Designing an antibody against the REM-1 domain of a protein kinase C-like protein

The binder covers a mostly helical surface, where aromatic and aliphatic side chains lie among charged ones, on the REM-1 domain of a protein kinase C-like protein from Cochliobolus heterostrophus.

Target sequence: KYDTPHLGPRIQLMLTQLEFKLSVEKQYKDGIEKMVRLYQMEGDRKSKQDAEAKRIESNQKIQLLKHSLKRYEDLHVD

Starting antibody Fv: VH: QVELVQSGAEVKKPGESLKISCKGSGYNFPYYPIGWVRQAPGKGLEWMGIILPGASLIRYSPSFQGQVTISADKSISTAYLQWSSLKASDTAMYYCATDLQSSDGLRYWGQGTLVTVSS VL: DIALTQPASVSGSPGQSITISCTGTSSNIGGNDEVSWYQQHPGKAPKLMIYDVSKRPSGVSNRFSGSKSGNTASLTISGLQAEDEADYYCSSYDDSHSAYVFGGGTKLTVL

Folding the sequences together gives this model.
Amino acid sequence: KYDTPHLGPRIQLMLTQLEFKLSVEKQYKDGIEKMVRLYQMEGDRKSKQDAEAKRIESNQKIQLLKHSLKRYEDLHVD
Amino acid sequence: QVELVQSGAEVKKPGESLKISCKGSGYNFPYYPIGWVRQAPGKGLEWMGIILPGASLIRYSPSFQGQVTISADKSISTAYLQWSSLKASDTAMYYCATDLQSSDGLRYWGQGTLVTVSS
Amino acid sequence: DIALTQPASVSGSPGQSITISCTGTSSNIGGNDEVSWYQQHPGKAPKLMIYDVSKRPSGVSNRFSGSKSGNTASLTISGLQAEDEADYYCSSYDDSHSAYVFGGGTKLTVL
Repeated sequence: KYDTPHLGPRIQLMLTQLEFKLSVEKQYKDGIEKMVRLYQMEGDRKSKQDAEAKRIESNQKIQLLKHSLKRYEDLHVD
Repeated sequence: QVELVQSGAEVKKPGESLKISCKGSGYNFPYYPIGWVRQAPGKGLEWMGIILPGASLIRYSPSFQGQVTISADKSISTAYLQWSSLKASDTAMYYCATDLQSSDGLRYWGQGTLVTVSS
Repeated sequence: DIALTQPASVSGSPGQSITISCTGTSSNIGGNDEVSWYQQHPGKAPKLMIYDVSKRPSGVSNRFSGSKSGNTASLTISGLQAEDEADYYCSSYDDSHSAYVFGGGTKLTVL
């Protein structure tokens, strides 16, 4: 908890935004994973490769968002 | 409110082209797969395929591969189902549907688009 | 070519319980938990009643329950009501074809 009024609301706003972005990215990752599972036939090889690349990218975004969220959570005192 | 609104009924002749639409609202359209389901008159449901609009990833049922085109325009939150040359056997109700959970299940459905193809 | 087998029709009286079966193979119902059930009234879009074998979406009565054993999934409707009269479809993911499949549908009549 900070005694500076403008810092508390800004930290809370950032936490809210990061939580939203993380939730959306997790849902997108789930959609990508569903598509990867659907690309199991021999003719699906290129589509599977494209989906796997997007899955890796989405996982990286999730990890960055989790790291940022943890950082701001350590600044926020309940 | 999550809503899928489909384009209106179509009456076509064999050999004609057709593109029907499904507009999603109330959720982040590009991030959730949206599927197409066919129901011939008096018959059951058939899964046609699915698209994840934000990734432009498309999978067709083997039964429909090469017979239809699934696409989306994420800038207007709209998915499409398209035929280059309709057959009488394409007469059916067509639904779009999506799953907004990480589970399997089509929770939200459009109202359906009736396509009638007759000579 | 892939089909989930459902009885063409079932019937029951108000207040009774009925069960609709859905039989597939080890490549679908027997091989994963991606099993769903849909209710469809005449002229209406299907409505999701059960997903992941046994889970109910928000707003679906607890009179509807799902289960599976081996290659057969079951939808049980307890306390049968007139509005339950509809067509019911099961659905499953088929690993061998990398595609979703539906059952042929069951017409439930409430007498």

All structures and outcomes here are computed, so experiments might tell a different story. Binder residues are marked VH or VL and numbered sequentially along each chain. Each candidate is made from, and compared with, the best design so far, called the incumbent.

1. What comes of swapping I to F at VH position 58 and Y to E at VL position 93? Prediction: The candidate ties in silico, and the starting design remains the incumbent. VH 58 hydrogen-bonds to target Y39 through its backbone with either side chain. VL E93 gains a salt bridge to target R37 but gives up tyrosine's packing against R37 and L38 and its hydrogen bond to the R37 backbone, possibly an even trade.

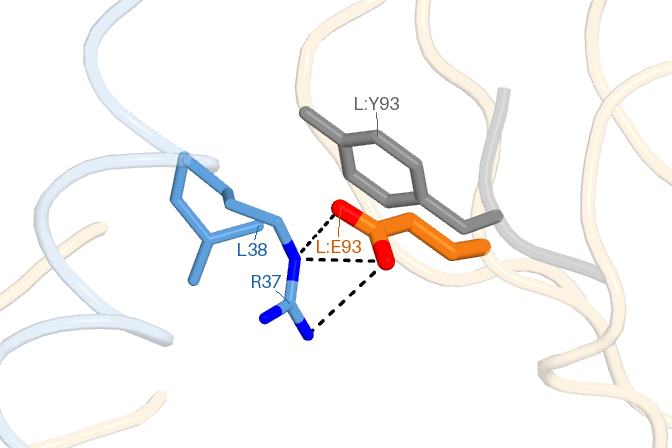
Y to E at VL 93 beside target R37 and L38, with the old side chain gray, the new one orange and target residues blue. Only one of the repeated predictions is pictured each time, with dashes for its possible hydrogen bonds; the description keeps to bonds found in a majority of the models.

2. How does Y to M at VH position 31 fare? Prediction: It is about level by the score and is not kept. Methionine rests against target V24 and Y28 just as tyrosine does, suggesting that this contact does not require a ring.

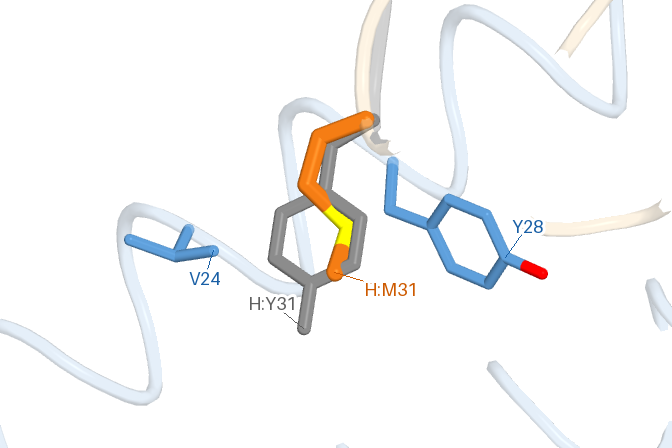
Y to M at VH 31, with target V24 and Y28.

3. What if VL takes E to Y at position 34 and Y to F at position 93? Prediction: The pair slightly outperforms the incumbent in silico and replaces it. VL Y34 lies against target R37 where glutamate made a salt bridge. VL F93 keeps the ring against target R37 and L38 but, lacking a hydroxyl, loses the bond to the R37 backbone. Those polar contacts appear dispensable, though neither swap can be credited alone.

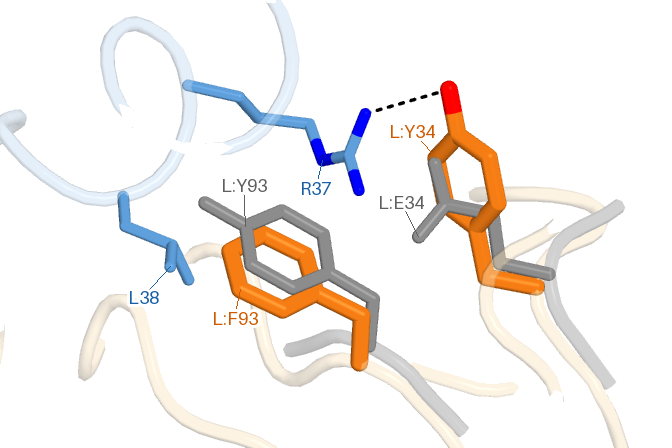
Y to F at VL 93 and E to Y at VL 34, with target R37 and L38.

4. What follows from D to Y at VH position 104, Y to W at VL position 34 and F to E at VL position 93? Prediction: Slightly inferior by the score, this candidate is dropped. VH 104 exchanges salt bridges with target K34 and R37 for packing on both and a hydrogen bond to R37. VL W34 still meets target R37, while VL E93 pairs with that arginine and leaves target L38. The new contacts may not quite repay the old.

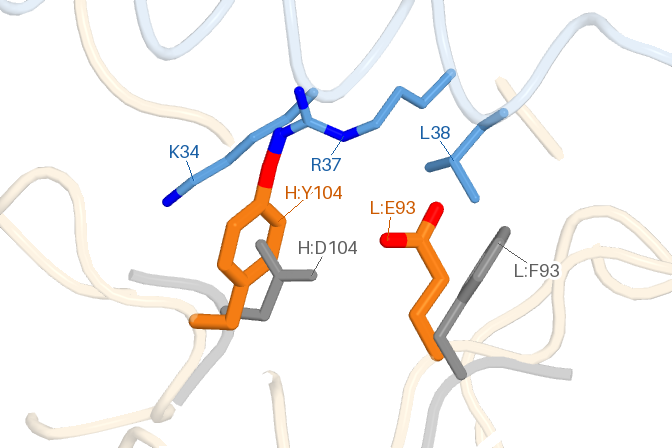
D to Y at VH 104 and F to E at VL 93, with target K34, R37 and L38.

5. What does P to L at VH position 33 do? Prediction: It outperforms in silico, giving a new incumbent. Proline touches only target G31, whereas leucine also reaches K34 and M35. Glycine leaves room on a helix surface, and the branched hydrophobic side chain plausibly fills it.

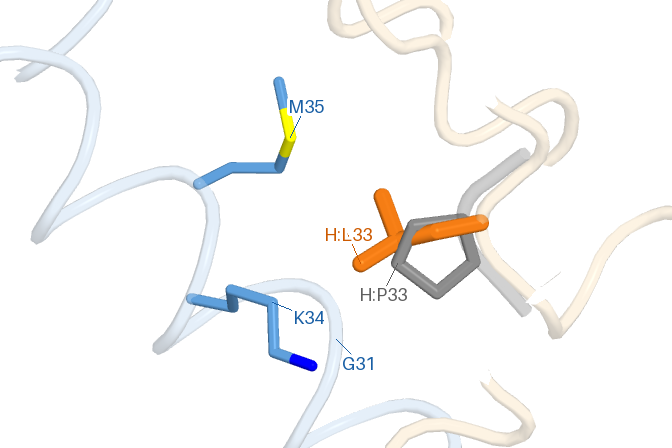
P to L at VH 33, with target G31, K34 and M35.

6. Does Y to E at VL position 34, restoring the original residue, make a difference? Prediction: Hardly any by the score, so tyrosine stays. A salt bridge to target R37 replaces packing and a hydrogen bond with the same residue. Either way of meeting this arginine seems to serve.

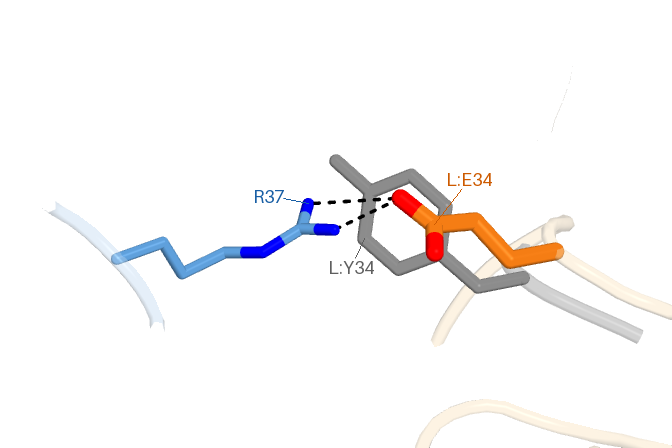
Y to E at VL 34, with target R37.

7. How do Y to T at VH position 32 and L to W at VH position 57 work together? Prediction: The candidate underperforms in silico by a wide margin and is discarded. VH T32 only grazes target Q27, which tyrosine leaned on. VH W57 adds target I32, Y39 and D50 to leucine's contacts with M35, A51 and K54, but the backbone hydrogen bonds from VH G54 and A55 to target Y28 disappear. The bulky indole may displace its loop, although the threonine could also be responsible.

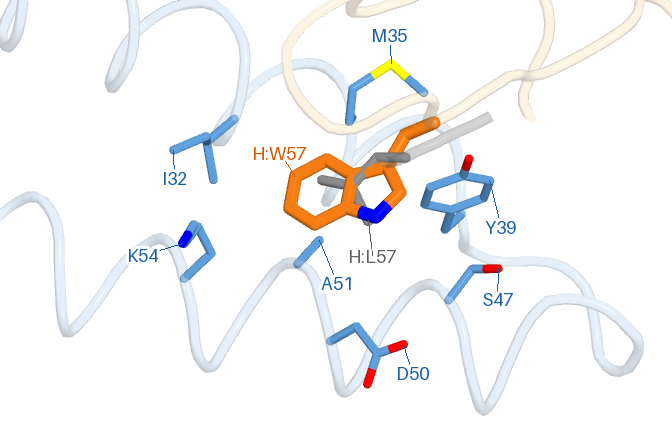
L to W at VH 57, with target I32, M35, Y39, S47, D50, A51 and K54.

8. What about P to L at VH position 30, D to T at VH position 104 and Y to E at VL position 34? Prediction: The trio is inferior by the score, and the incumbent holds. VH 30 scarcely reaches target Y28 in either form, and VL E34 again pairs with target R37. Neutral VH T104 loses the salt bridges to target K34 and R37, and VH D99 loses its own to K34. Since the VL swap alone changes little, lost charge pairing is a likely cause.

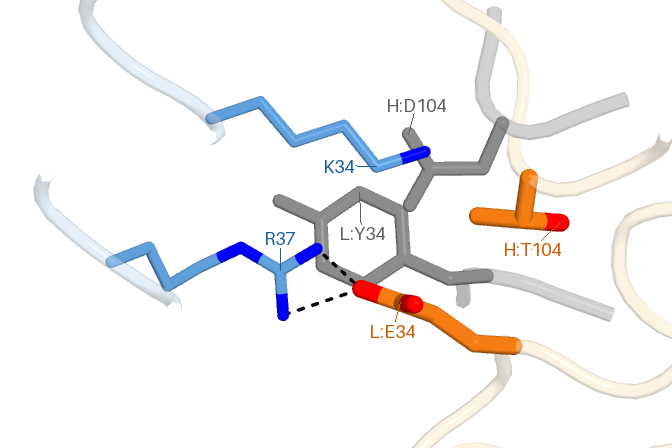
Y to E at VL 34 and D to T at VH 104, with target K34 and R37.

9. Where do L to P at VH position 33, Q to E at VH position 101 and F to Y at VL position 93 lead? Prediction: They underperform in silico, and none is retained. VH P33 here touches the same target residues as leucine, VH E101 has no lasting contact, and VL Y93 regains its bond to the target R37 backbone. These local changes explain little, but VH L52, G54 and A55 all lose contacts with target Y28, which may matter more.

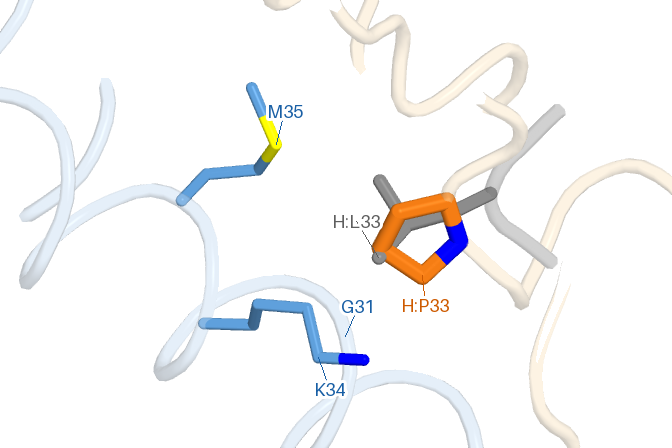
L to P at VH 33, with target G31, K34 and M35.

10. What is the effect of Y to A at VH position 31 with S to M at VL position 96? Prediction: The result is slightly inferior by the score and is set aside. VH A31 touches target Q27 and Y28 but no longer V24, and VH G54 and A55 lose their backbone bonds to Y28. VL 96 merely brushes target M41 before and after, so the shortened VH side chain is the likelier cause.

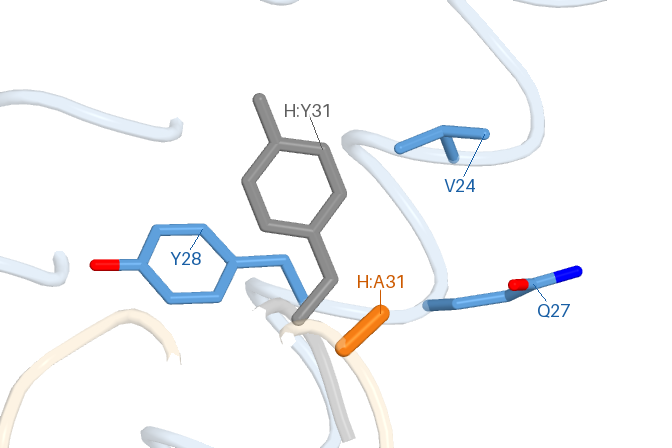
Y to A at VH 31, with target V24, Q27 and Y28.

11. How does the design respond to G to F at VH position 54? Prediction: Slightly superior by the score, the candidate becomes the incumbent. The phenyl ring settles against target Y28, while the backbone bonds from VH 54 and A55 to that tyrosine are lost. Contact between the rings apparently more than compensates.

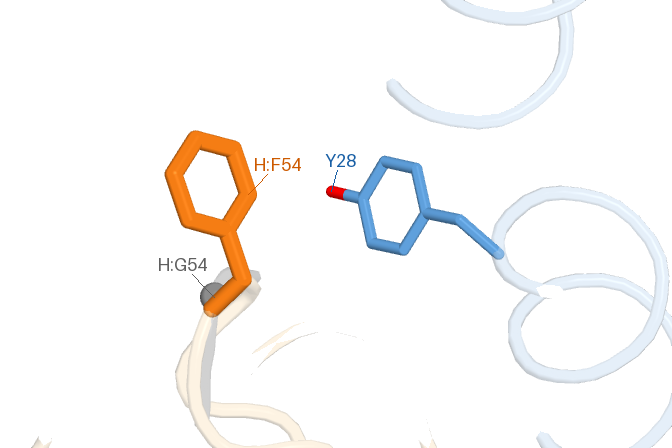
G to F at VH 54, with target Y28.

12. What happens with F to V at VH position 54? Prediction: Valine underperforms in silico, so phenylalanine stays. Valine still touches target Y28, but VH A55 comes off that residue and VH L52 comes off target M35. Hydrophobicity alone seems insufficient, and branching near the backbone may suit this loop poorly.

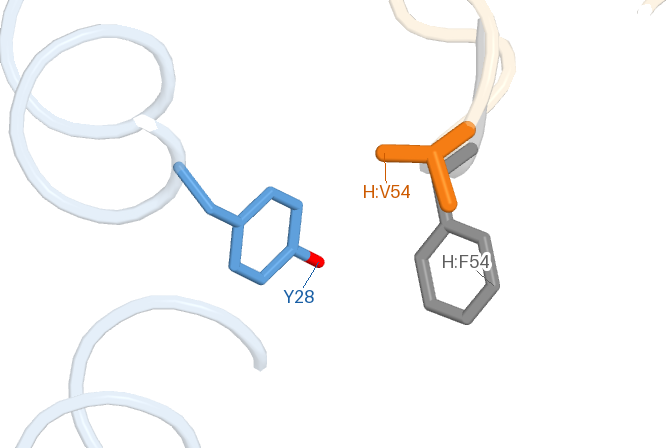
F to V at VH 54, with target Y28.

13. And F to G at VH position 54, combined with Q to L at VH position 101? Prediction: By the score, this pair is inferior and is left behind. VH G54 recovers its backbone bond to target Y28 at the price of ring packing. VH L101 loses glutamine's faint contacts, and VH D104 loses its salt bridge to target K34. The result fits a preference for the ring, though both swaps may contribute.

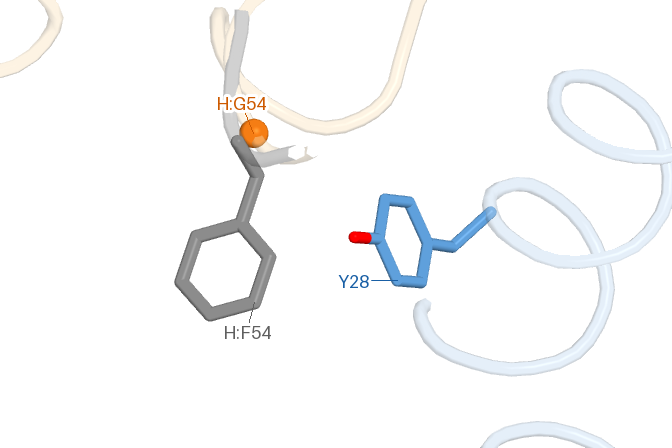
F to G at VH 54, with target Y28.

14. What results from L to D at VH position 100, Q to G at VH position 101 and Y to S at VL position 34? Prediction: The candidate slightly outperforms in silico, and all three swaps are kept. VH D100 makes a backbone hydrogen bond to target Q27, which leucine only skimmed, and VH G101 lies lightly along the helix. VL S34 lets go of target R37, while target K34 gains packing from VH D99 and a hydrogen bond from VL Y100. Glycine may help the VH loop settle, but no swap is tested separately.

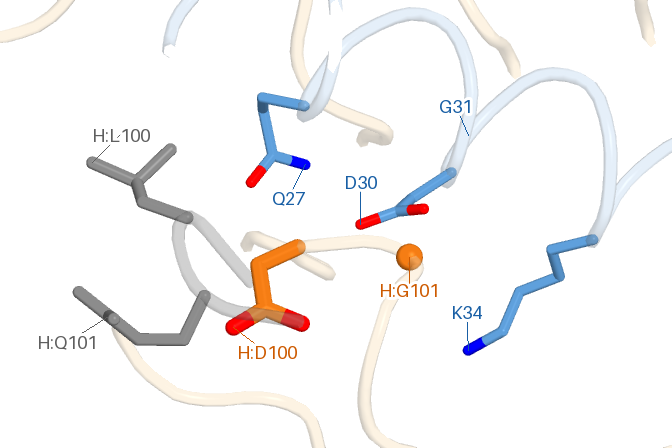
Q to G at VH 101 and L to D at VH 100, with target Q27, D30, G31 and K34 and the old binder laid onto the new pose.

Candidate 14 is the best overall, far superior to the start by the score, with a confidently predicted interface. It carries VH L33, F54, D100 and G101, together with VL S34 and F93.

Final design: VH: QVELVQSGAEVKKPGESLKISCKGSGYNFPYYLIGWVRQAPGKGLEWMGIILPFASLIRYSPSFQGQVTISADKSISTAYLQWSSLKASDTAMYYCATDDGSSDGLRYWGQGTLVTVSS VL: DIALTQPASVSGSPGQSITISCTGTSSNIGGNDSVSWYQQHPGKAPKLMIYDVSKRPSGVSNRFSGSKSGNTASLTISGLQAEDEADYYCSSFDDSHSAYVFGGGTKLTVL

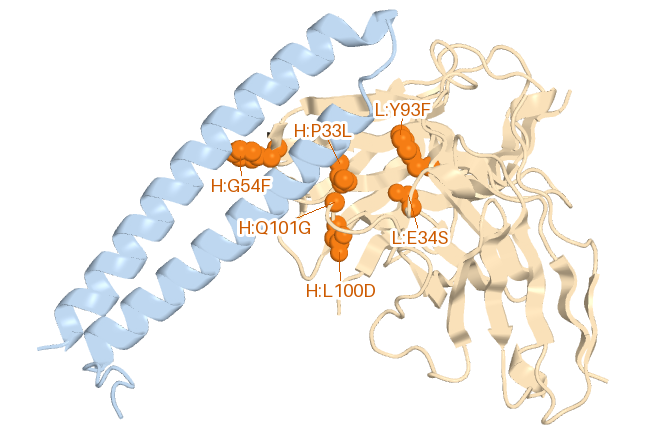
The final complex, with the target pale blue, the binder pale orange and side chains that differ from the start as orange spheres.

The predictions favor hydrophobic cover over target Y28, G31, I32 and M35. Leucine at VH 33 and phenylalanine at VH 54 have the clearest support, working beside VH I50, L52 and L57. A sizeable side chain at VH 31, tyrosine or methionine, reaches target V24, while VH Y32 covers target Q27 and VL F93 covers target L38. Around this patch, the favored design pairs acidic VH D99 and D104 with target K34, and basic VH R59 with target D44. Contact between VL 34 and target R37 looks optional. The predictions argue against valine at VH 54 and proline at VH 33 and, less certainly because the swaps come in groups, against removing the charge at VH 104, shrinking VH 31 or 32, or placing tryptophan at VH 57.